# Reading a minibinder's interface with a Pedobacter peptidase domain

The surface covered by this binder combines strands bearing aromatic and aliphatic side chains, their neighbouring loops, and a stretch near the target's N-terminus. It belongs to a Peptidase S24/S26A/S26B/S26C domain-containing protein from Pedobacter. The binder has 75 residues and meets it with two helices.

Target sequence: MLRKIIPERDSDLEPLKDPGQVTGFSSPAGDYIQERLHIIQRLVKDPTNTYYFEMENNDMIQVGINKGALLVVDRSIKPRNGSIIVGHYEGEWLTRMLVSNQYLSKGPMDRKPIKIEENGILVFGVVTWACNPLVGEGSSDIIKLD

Starting binder: SLQFLTKEELRQRLEELERSFSAEFRALFKRWKKLRKKGKDSPEAREVYRRMREAFAAYIRQWDAISGVLLALEQ

All structures and outcomes here come from a prediction model, so real binding may differ. Every mutation is in the binder. Each variant is made from and compared with the reference, the best design up to that point.

## The aromatic patch and its flanks

Q: What does Glu18Gln, in the first helix, do to the starting design?

A: The variant ranks far worse. Glu18 lightly brushes target Lys4 and Trp93, while Gln18 brushes only Trp93, and binder Trp63 loses contact with target Pro7. The negative charge may be useful near the lysine, though such faint contacts hardly explain so large a drop.

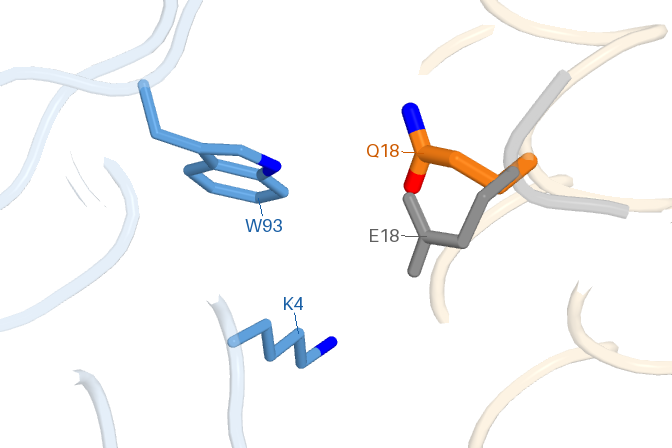
Glu18Gln near target Lys4 and Trp93, with the old side chain gray, the new one orange and target residues blue. These views use one predicted model apiece and draw its polar contacts as dashes; the text counts only contacts that most of the models share.

Q: How do Ile60Tyr and Leu71Phe fare together in the second helix?

A: The model finds binding far less likely and cannot place the variant reliably. In the reference, Ile60 rests against target Arg75 and Phe124, and Leu71 against target Arg9. Aromatic rings may be too bulky here, but either mutation could be responsible.

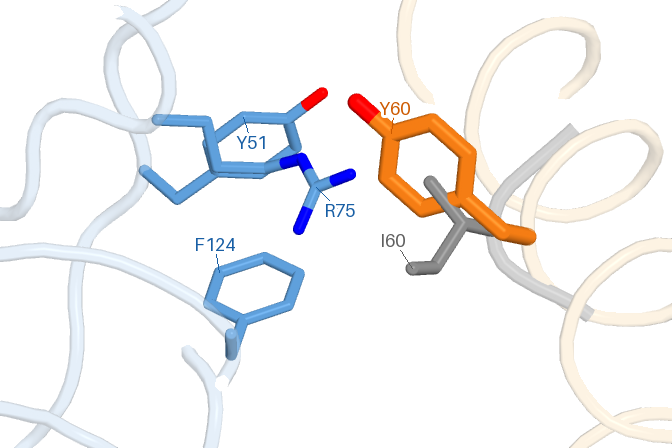
Ile60Tyr, laid onto the reference pose, with target Tyr51, Arg75 and Phe124.

Q: What follows from Tyr49Phe with Trp63Asp, also in the second helix?

A: Predicted binding is far weaker, and the pose becomes uncertain. Tyr49 lies against target Leu122, while Trp63 spans target Lys4, Pro7 and Tyr51. Trading that broad ring for a small charged group seems more disruptive than removing a hydroxyl, although the effects are not separated.

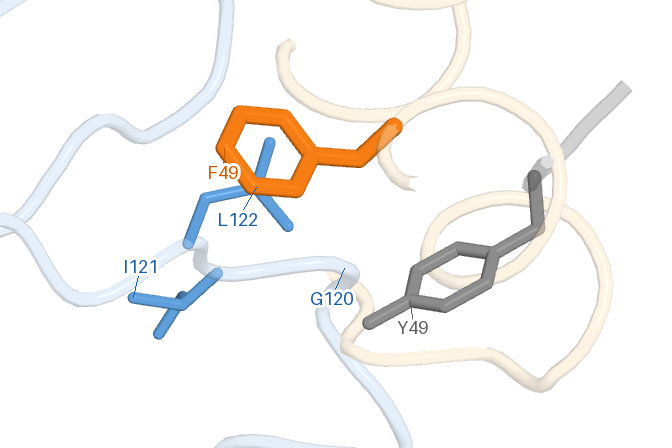
Tyr49Phe, superimposed on the reference pose, with target Gly120, Ile121 and Leu122.

Q: What happens with Phe21Ile and Met52Glu, one in each helix?

A: This pair ranks far worse, with no dependable placement on the target. Phe21 meets target His88, and Met52 grazes target Gly120 and Leu122. Losing a flat ring beside the histidine could be costly, as could putting a charge beside the leucine.

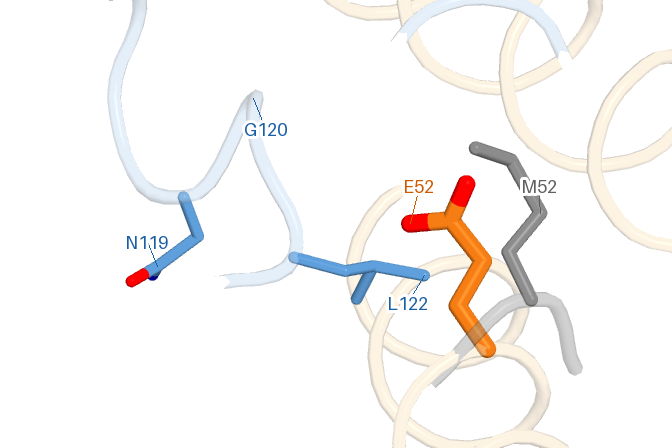
Met52Glu near target Asn119, Gly120 and Leu122.

## The target's N-terminal stretch

Q: Does Gln75Glu, at the binder's C-terminus, change the prediction?

A: The ranking stays about the same, and the starting design remains the reference. Gln75 touches target Arg9, whereas Glu75 forms no lasting contact despite its complementary charge. This terminal contact appears dispensable.

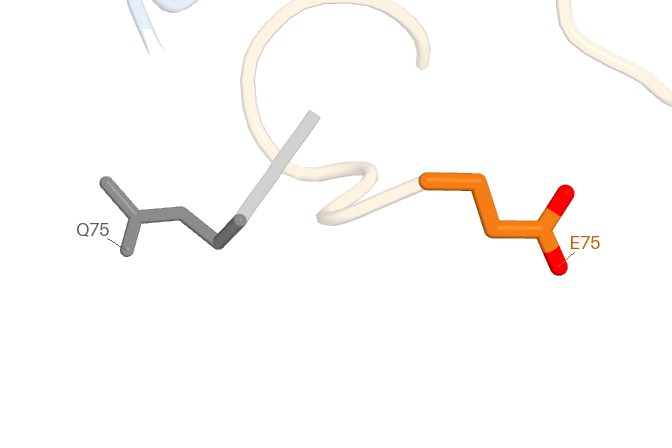
Gln75Glu, with the old binder laid onto the new pose and no target residue close enough to draw.

Q: What about Glu74Gln, near the end of the second helix?

A: The modelled interaction gets stronger, and this variant becomes the reference. Glu74 touches target Arg9 and hydrogen-bonds to its backbone. Gln74 keeps these interactions and makes the same kinds with target Glu8. In this pose, a neutral amide plausibly approaches the acidic Glu8 more easily. Binder Trp63 again loses target Pro7, so that loss alone is unlikely to explain the Glu18Gln result.

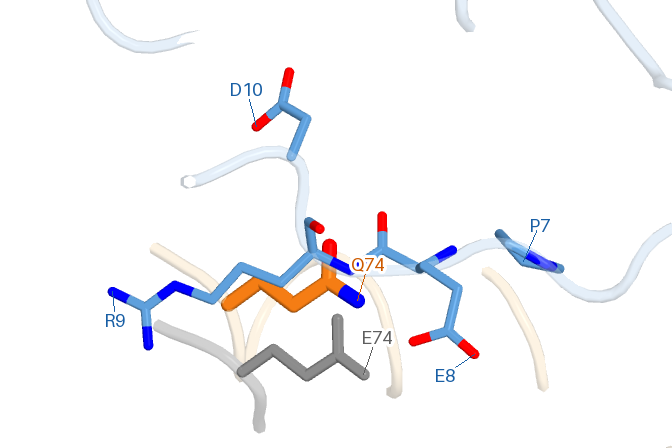
Glu74Gln beside target Pro7, Glu8, Arg9 and Asp10.

## The strands and their neighbouring loops

Q: How does the new reference respond to Phe29Glu and Phe56Met, on different helices?

A: It is predicted to bind far more weakly. Phe29 lies against target Tyr89 and Glu90; Glu29 keeps Tyr89 and hydrogen-bonds to the Glu90 backbone. Phe56 covers target His88, Trp93, Leu122 and Phe124, but Met56 reaches only Trp93 and Phe124.

Elsewhere, binder Phe21 gains target Trp93 and binder Lys33 gains target Asn119. The salt bridge from binder Lys40 to target Glu118 disappears, as do hydrogen bonds from binder Tyr59 and Gln74 to target Lys4 and Arg9, respectively. Reduced aromatic coverage is a likely cause, though neither mutation is tested alone.

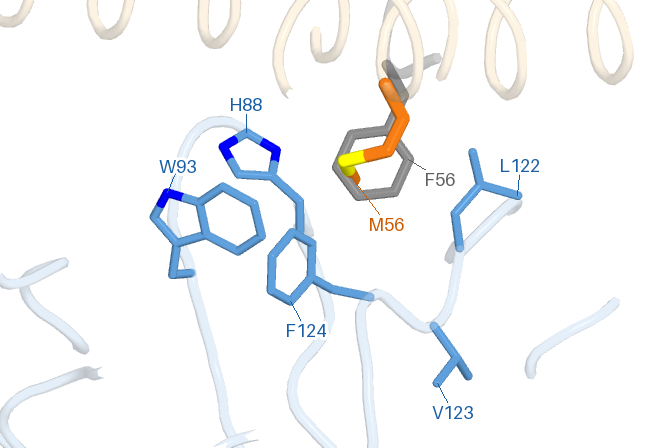
Phe56Met among target His88, Trp93, Leu122, Val123 and Phe124.

Q: What is the effect of Ile60Thr, midway along the second helix?

A: Predicted binding is essentially unchanged. Ile60 sits against target Arg75 and Phe124, while the smaller, more polar threonine only skims them and target Tyr51. Close hydrophobic contact here seems unnecessary, and the reference keeps isoleucine.

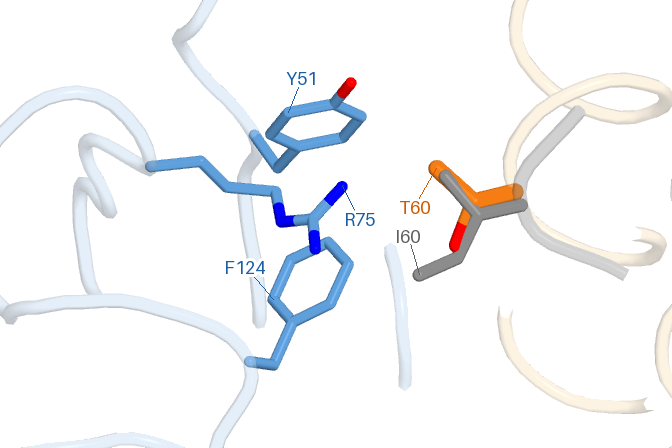
Ile60Thr near target Tyr51, Arg75 and Phe124.

Q: Where does the loop mutation Lys40Pro, combined with Gln74Glu, leave the design?

A: It ranks worse. Pro40 cannot make the lysine's salt bridge to target Glu118 and has no persistent target contact. Glu74 still touches target Glu8 and Arg9, but loses the backbone hydrogen bond to Glu8 and brings like charges together. Undoing the earlier gain could suffice to explain the drop, although proline may also strain the loop.

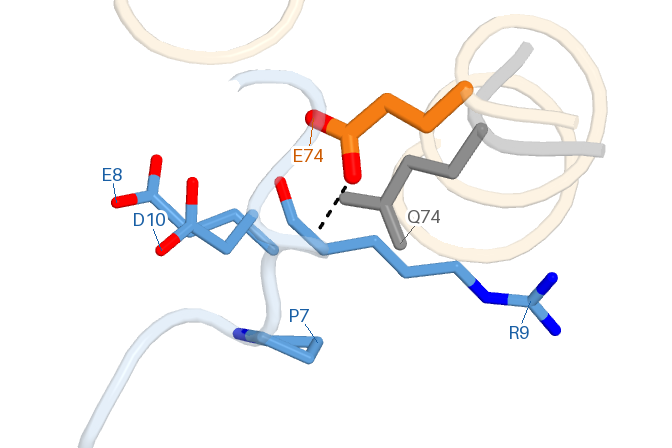
Gln74Glu alongside target Pro7, Glu8, Arg9 and Asp10.

Q: What does Phe21Leu do on its own in the first helix?

A: Binding becomes far less likely, by the model, which no longer settles on a pose. Phe21 lies against target His88, and leucine retains hydrophobicity without the flat ring. Together with the variant containing Phe21Ile, this suggests that the aromatic shape matters.

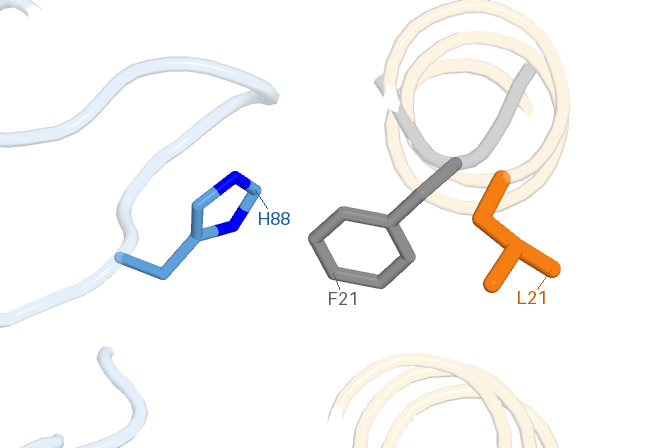
Phe21Leu, laid onto the reference pose, beside target His88.

Q: How do Ser22Ala and Phe25Gln, a turn apart in the first helix, affect the design?

A: The variant is predicted to bind more tightly and becomes the reference. Ser22 hydrogen-bonds to the backbone of target Gly91, whereas Ala22 just grazes Gly91 and His88. Phe25 contacts target His88 and Leu122; Gln25 keeps only His88. Binder Phe56 gives up target His88 and gains Val123, and the salt bridge between binder Lys40 and target Glu118 is lost.

These losses make the gain hard to explain from contacts. Alanine favors helices, and a slimmer residue at 25 may let Phe56 settle differently, but neither mutation can take the credit alone.

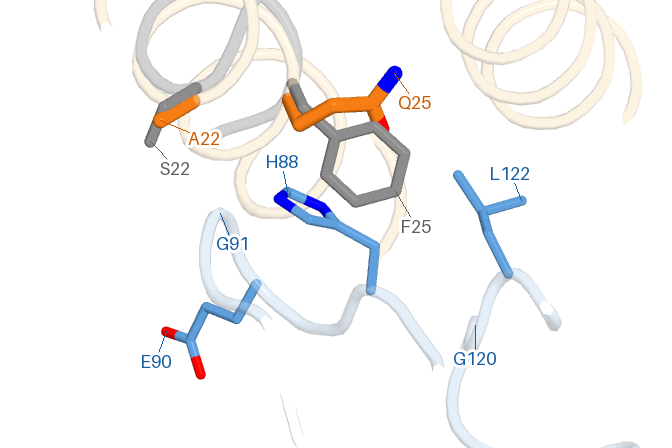
Phe25Gln and Ser22Ala near target His88, Glu90, Gly91, Gly120 and Leu122.

## The rim around Pro7 and Arg9 of the target

Q: What does Leu71His do near the end of the second helix?

A: The modelled interaction holds about steady, and the mutation is not kept. Leu71 now rests against target Pro7, and His71 does the same. Either an aliphatic chain or a small polar ring can apparently supply this contact.

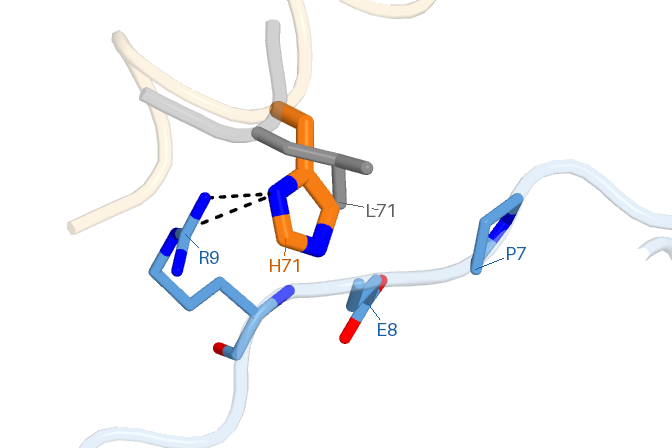
Leu71His by target Pro7, Glu8 and Arg9.

Q: What happens when Gln74Glu is made alone in this reference?

A: The two designs rank about equally, so glutamine stays. Gln74 now only brushes target Pro7, Glu8 and Arg9, while Glu74 lies against Glu8 and Arg9. Glutamine's earlier advantage seems to depend on backbone hydrogen bonds that this reference no longer makes.

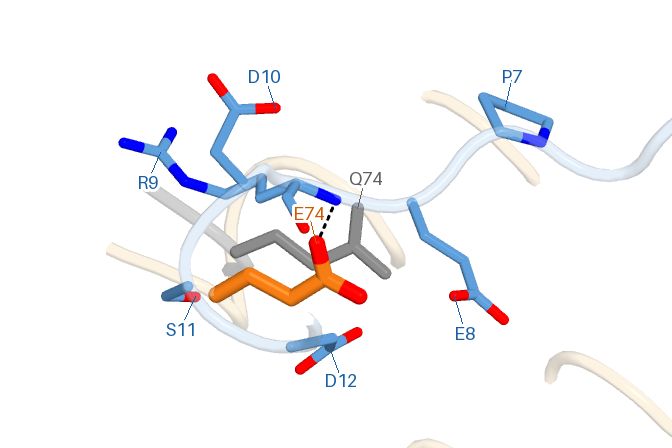
Gln74Glu along the target stretch from Pro7 to Asp12.

Q: What comes of pairing Arg53Gln with Leu71His in the second helix?

A: The predicted strength hardly moves. Arginine and glutamine at 53 both make glancing contact with target Leu122, so the positive charge seems unneeded. His71 touches target Asp10 in place of leucine's Pro7, suggesting some freedom at this end of the helix.

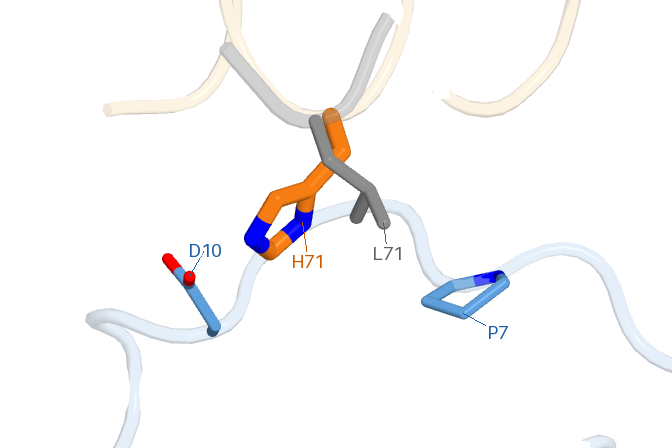
Leu71His near target Pro7 and Asp10.

Q: How does Glu18Lys, in the first helix, fare with Leu71Met?

A: The modelled interaction gets weaker. In this reference Glu18 hydrogen-bonds to target Trp93, whereas Lys18 finds no stable partner. Met71 touches target Ile6 in place of leucine's Pro7. Binder Leu14 loses target Ile6, and binder Tyr59 loses its hydrogen bond to target Lys4. Given the Glu18Gln result, losing the acid is the likelier cause, though methionine may contribute.

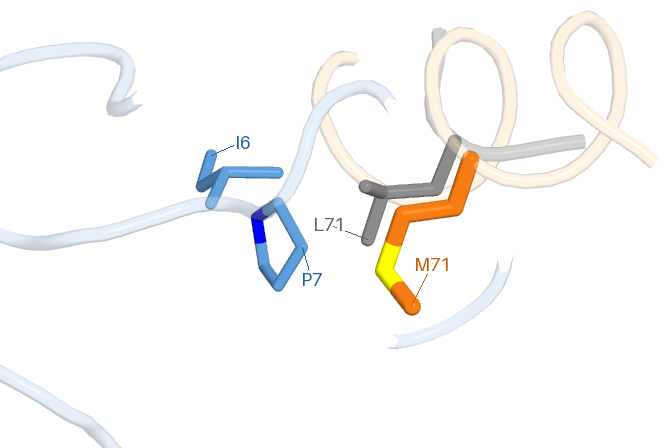
Leu71Met with target Ile6 and Pro7, the old binder laid onto the new pose.

## Across the two helices

Q: What results from Gln3Glu, near the binder's N-terminus, together with Ile60Thr?

A: There is no appreciable change in rank. Neither residue at position 3 keeps a contact with the target. Thr60 again loosens isoleucine's fit against target Arg75 and Phe124, supporting the view that a smaller side chain suffices.

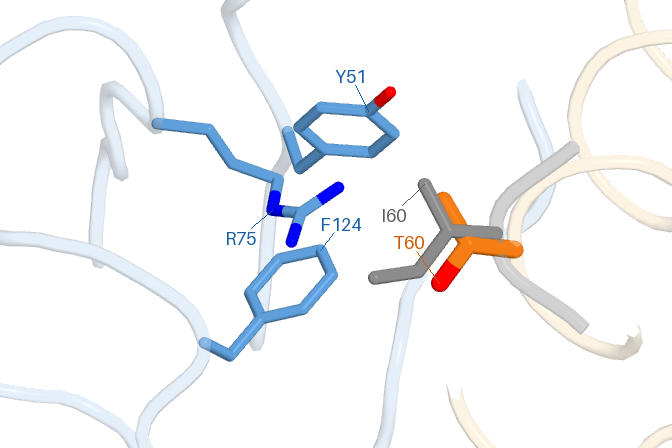
Ile60Thr beside target Tyr51, Arg75 and Phe124.

Q: Do Arg26His and Gln74Ile, one in each helix, alter the outcome?

A: By the model, binding is about as likely as before. Arg26 rests against target Gly91, while His26 hydrogen-bonds to the backbone of target Glu90. Ile74 exchanges glutamine's light touch on target Pro7, Glu8 and Arg9 for contact with Asp10. Both positions look adaptable, unless their effects cancel.

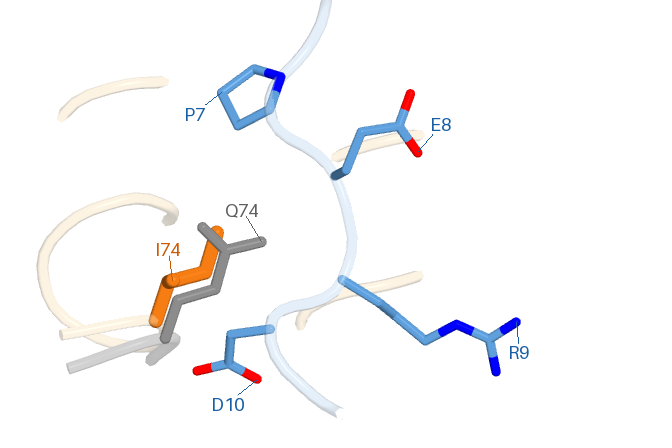
Gln74Ile near target Pro7, Glu8, Arg9 and Asp10.

Q: What do Phe56Val and Asp64Asn do in the second helix?

A: Together they weaken predicted binding. Phe56 covers target Trp93, Leu122, Val123 and Phe124, while the short valine only skims Leu122 and Phe124. Asn64 preserves aspartate's hydrogen bond to target Tyr51 but loses the close packing. Binder Phe21, Ala22 and Met52 gain contacts with target Trp93, Gly91 and Leu122, respectively. These apparently cannot make up for the missing ring, although Asp64Asn may share the blame.

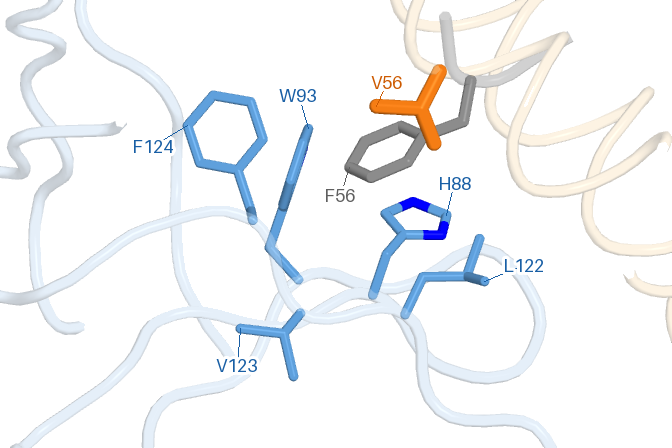
Phe56Val among target His88, Trp93, Leu122, Val123 and Phe124.

Q: How does the design respond to Arg11Glu and Ala22Gly in the first helix?

A: It ranks about level with the reference, which is retained. Arg11 grazes target Ile6, Pro7 and Glu8, while Glu11 brings a like charge near Glu8. Gly22 brushes target His88 and Gly91 as alanine does, and binder Tyr59 loses its hydrogen bond to target Lys4. The contacts do not explain why this costs so little, though water may screen the charges.

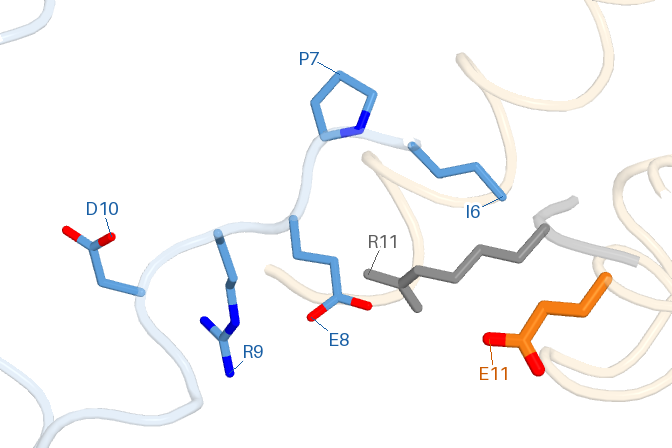
Arg11Glu near target Ile6, Pro7, Glu8, Arg9 and Asp10.

## What this surface asks of a binder

The best design carries Ser22Ala, Phe25Gln and Glu74Gln. It ranks far better than the start, and the model places its interface with confidence.

Final binder: SLQFLTKEELRQRLEELERSFAAEQRALFKRWKKLRKKGKDSPEAREVYRRMREAFAAYIRQWDAISGVLLALQQ

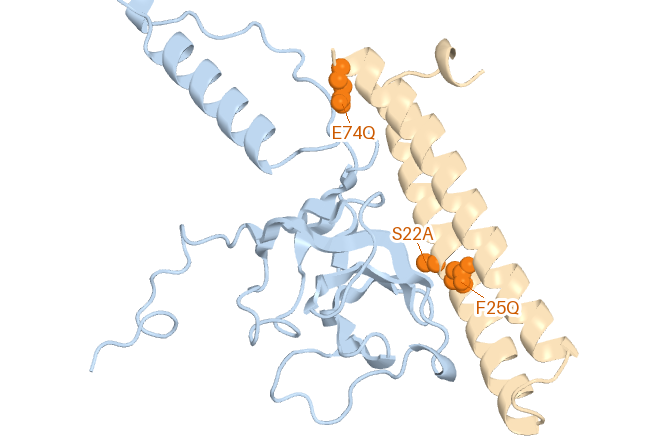
The whole final complex, with the target pale blue, the binder pale orange and side chains that differ from the start as orange spheres.

The predictions favor an aromatic core. The clearest single-mutation evidence supports binder Phe21 against target His88 and acidic binder Glu18 beside target Trp93. Paired mutations suggest keeping Phe56 over target Trp93, Leu122, Val123 and Phe124, Trp63 across target Lys4, Pro7 and Tyr51, and Phe29 against target Tyr89 and Glu90. Binder Trp32, Tyr49 and Tyr59 add further aromatic contacts, and Asp64 hydrogen-bonds to target Tyr51, but their individual value is untested.

More aromatic bulk is not always favored, since Gln25 with a small residue at 22 does well in the model. Binder position 60 accepts isoleucine or threonine, and positions 3, 11, 26, 53, 71 and 75 tolerate some substitution. Glutamine at 74 helps where it reaches the target backbone and otherwise appears replaceable.

The predictions argue against aliphatic replacements for Phe21 and against neutralizing or reversing the charge of Glu18. More tentatively, they discourage shrinking Phe56 or Trp63, placing acids at 29 or 52, and introducing large rings at 60 and 71 together.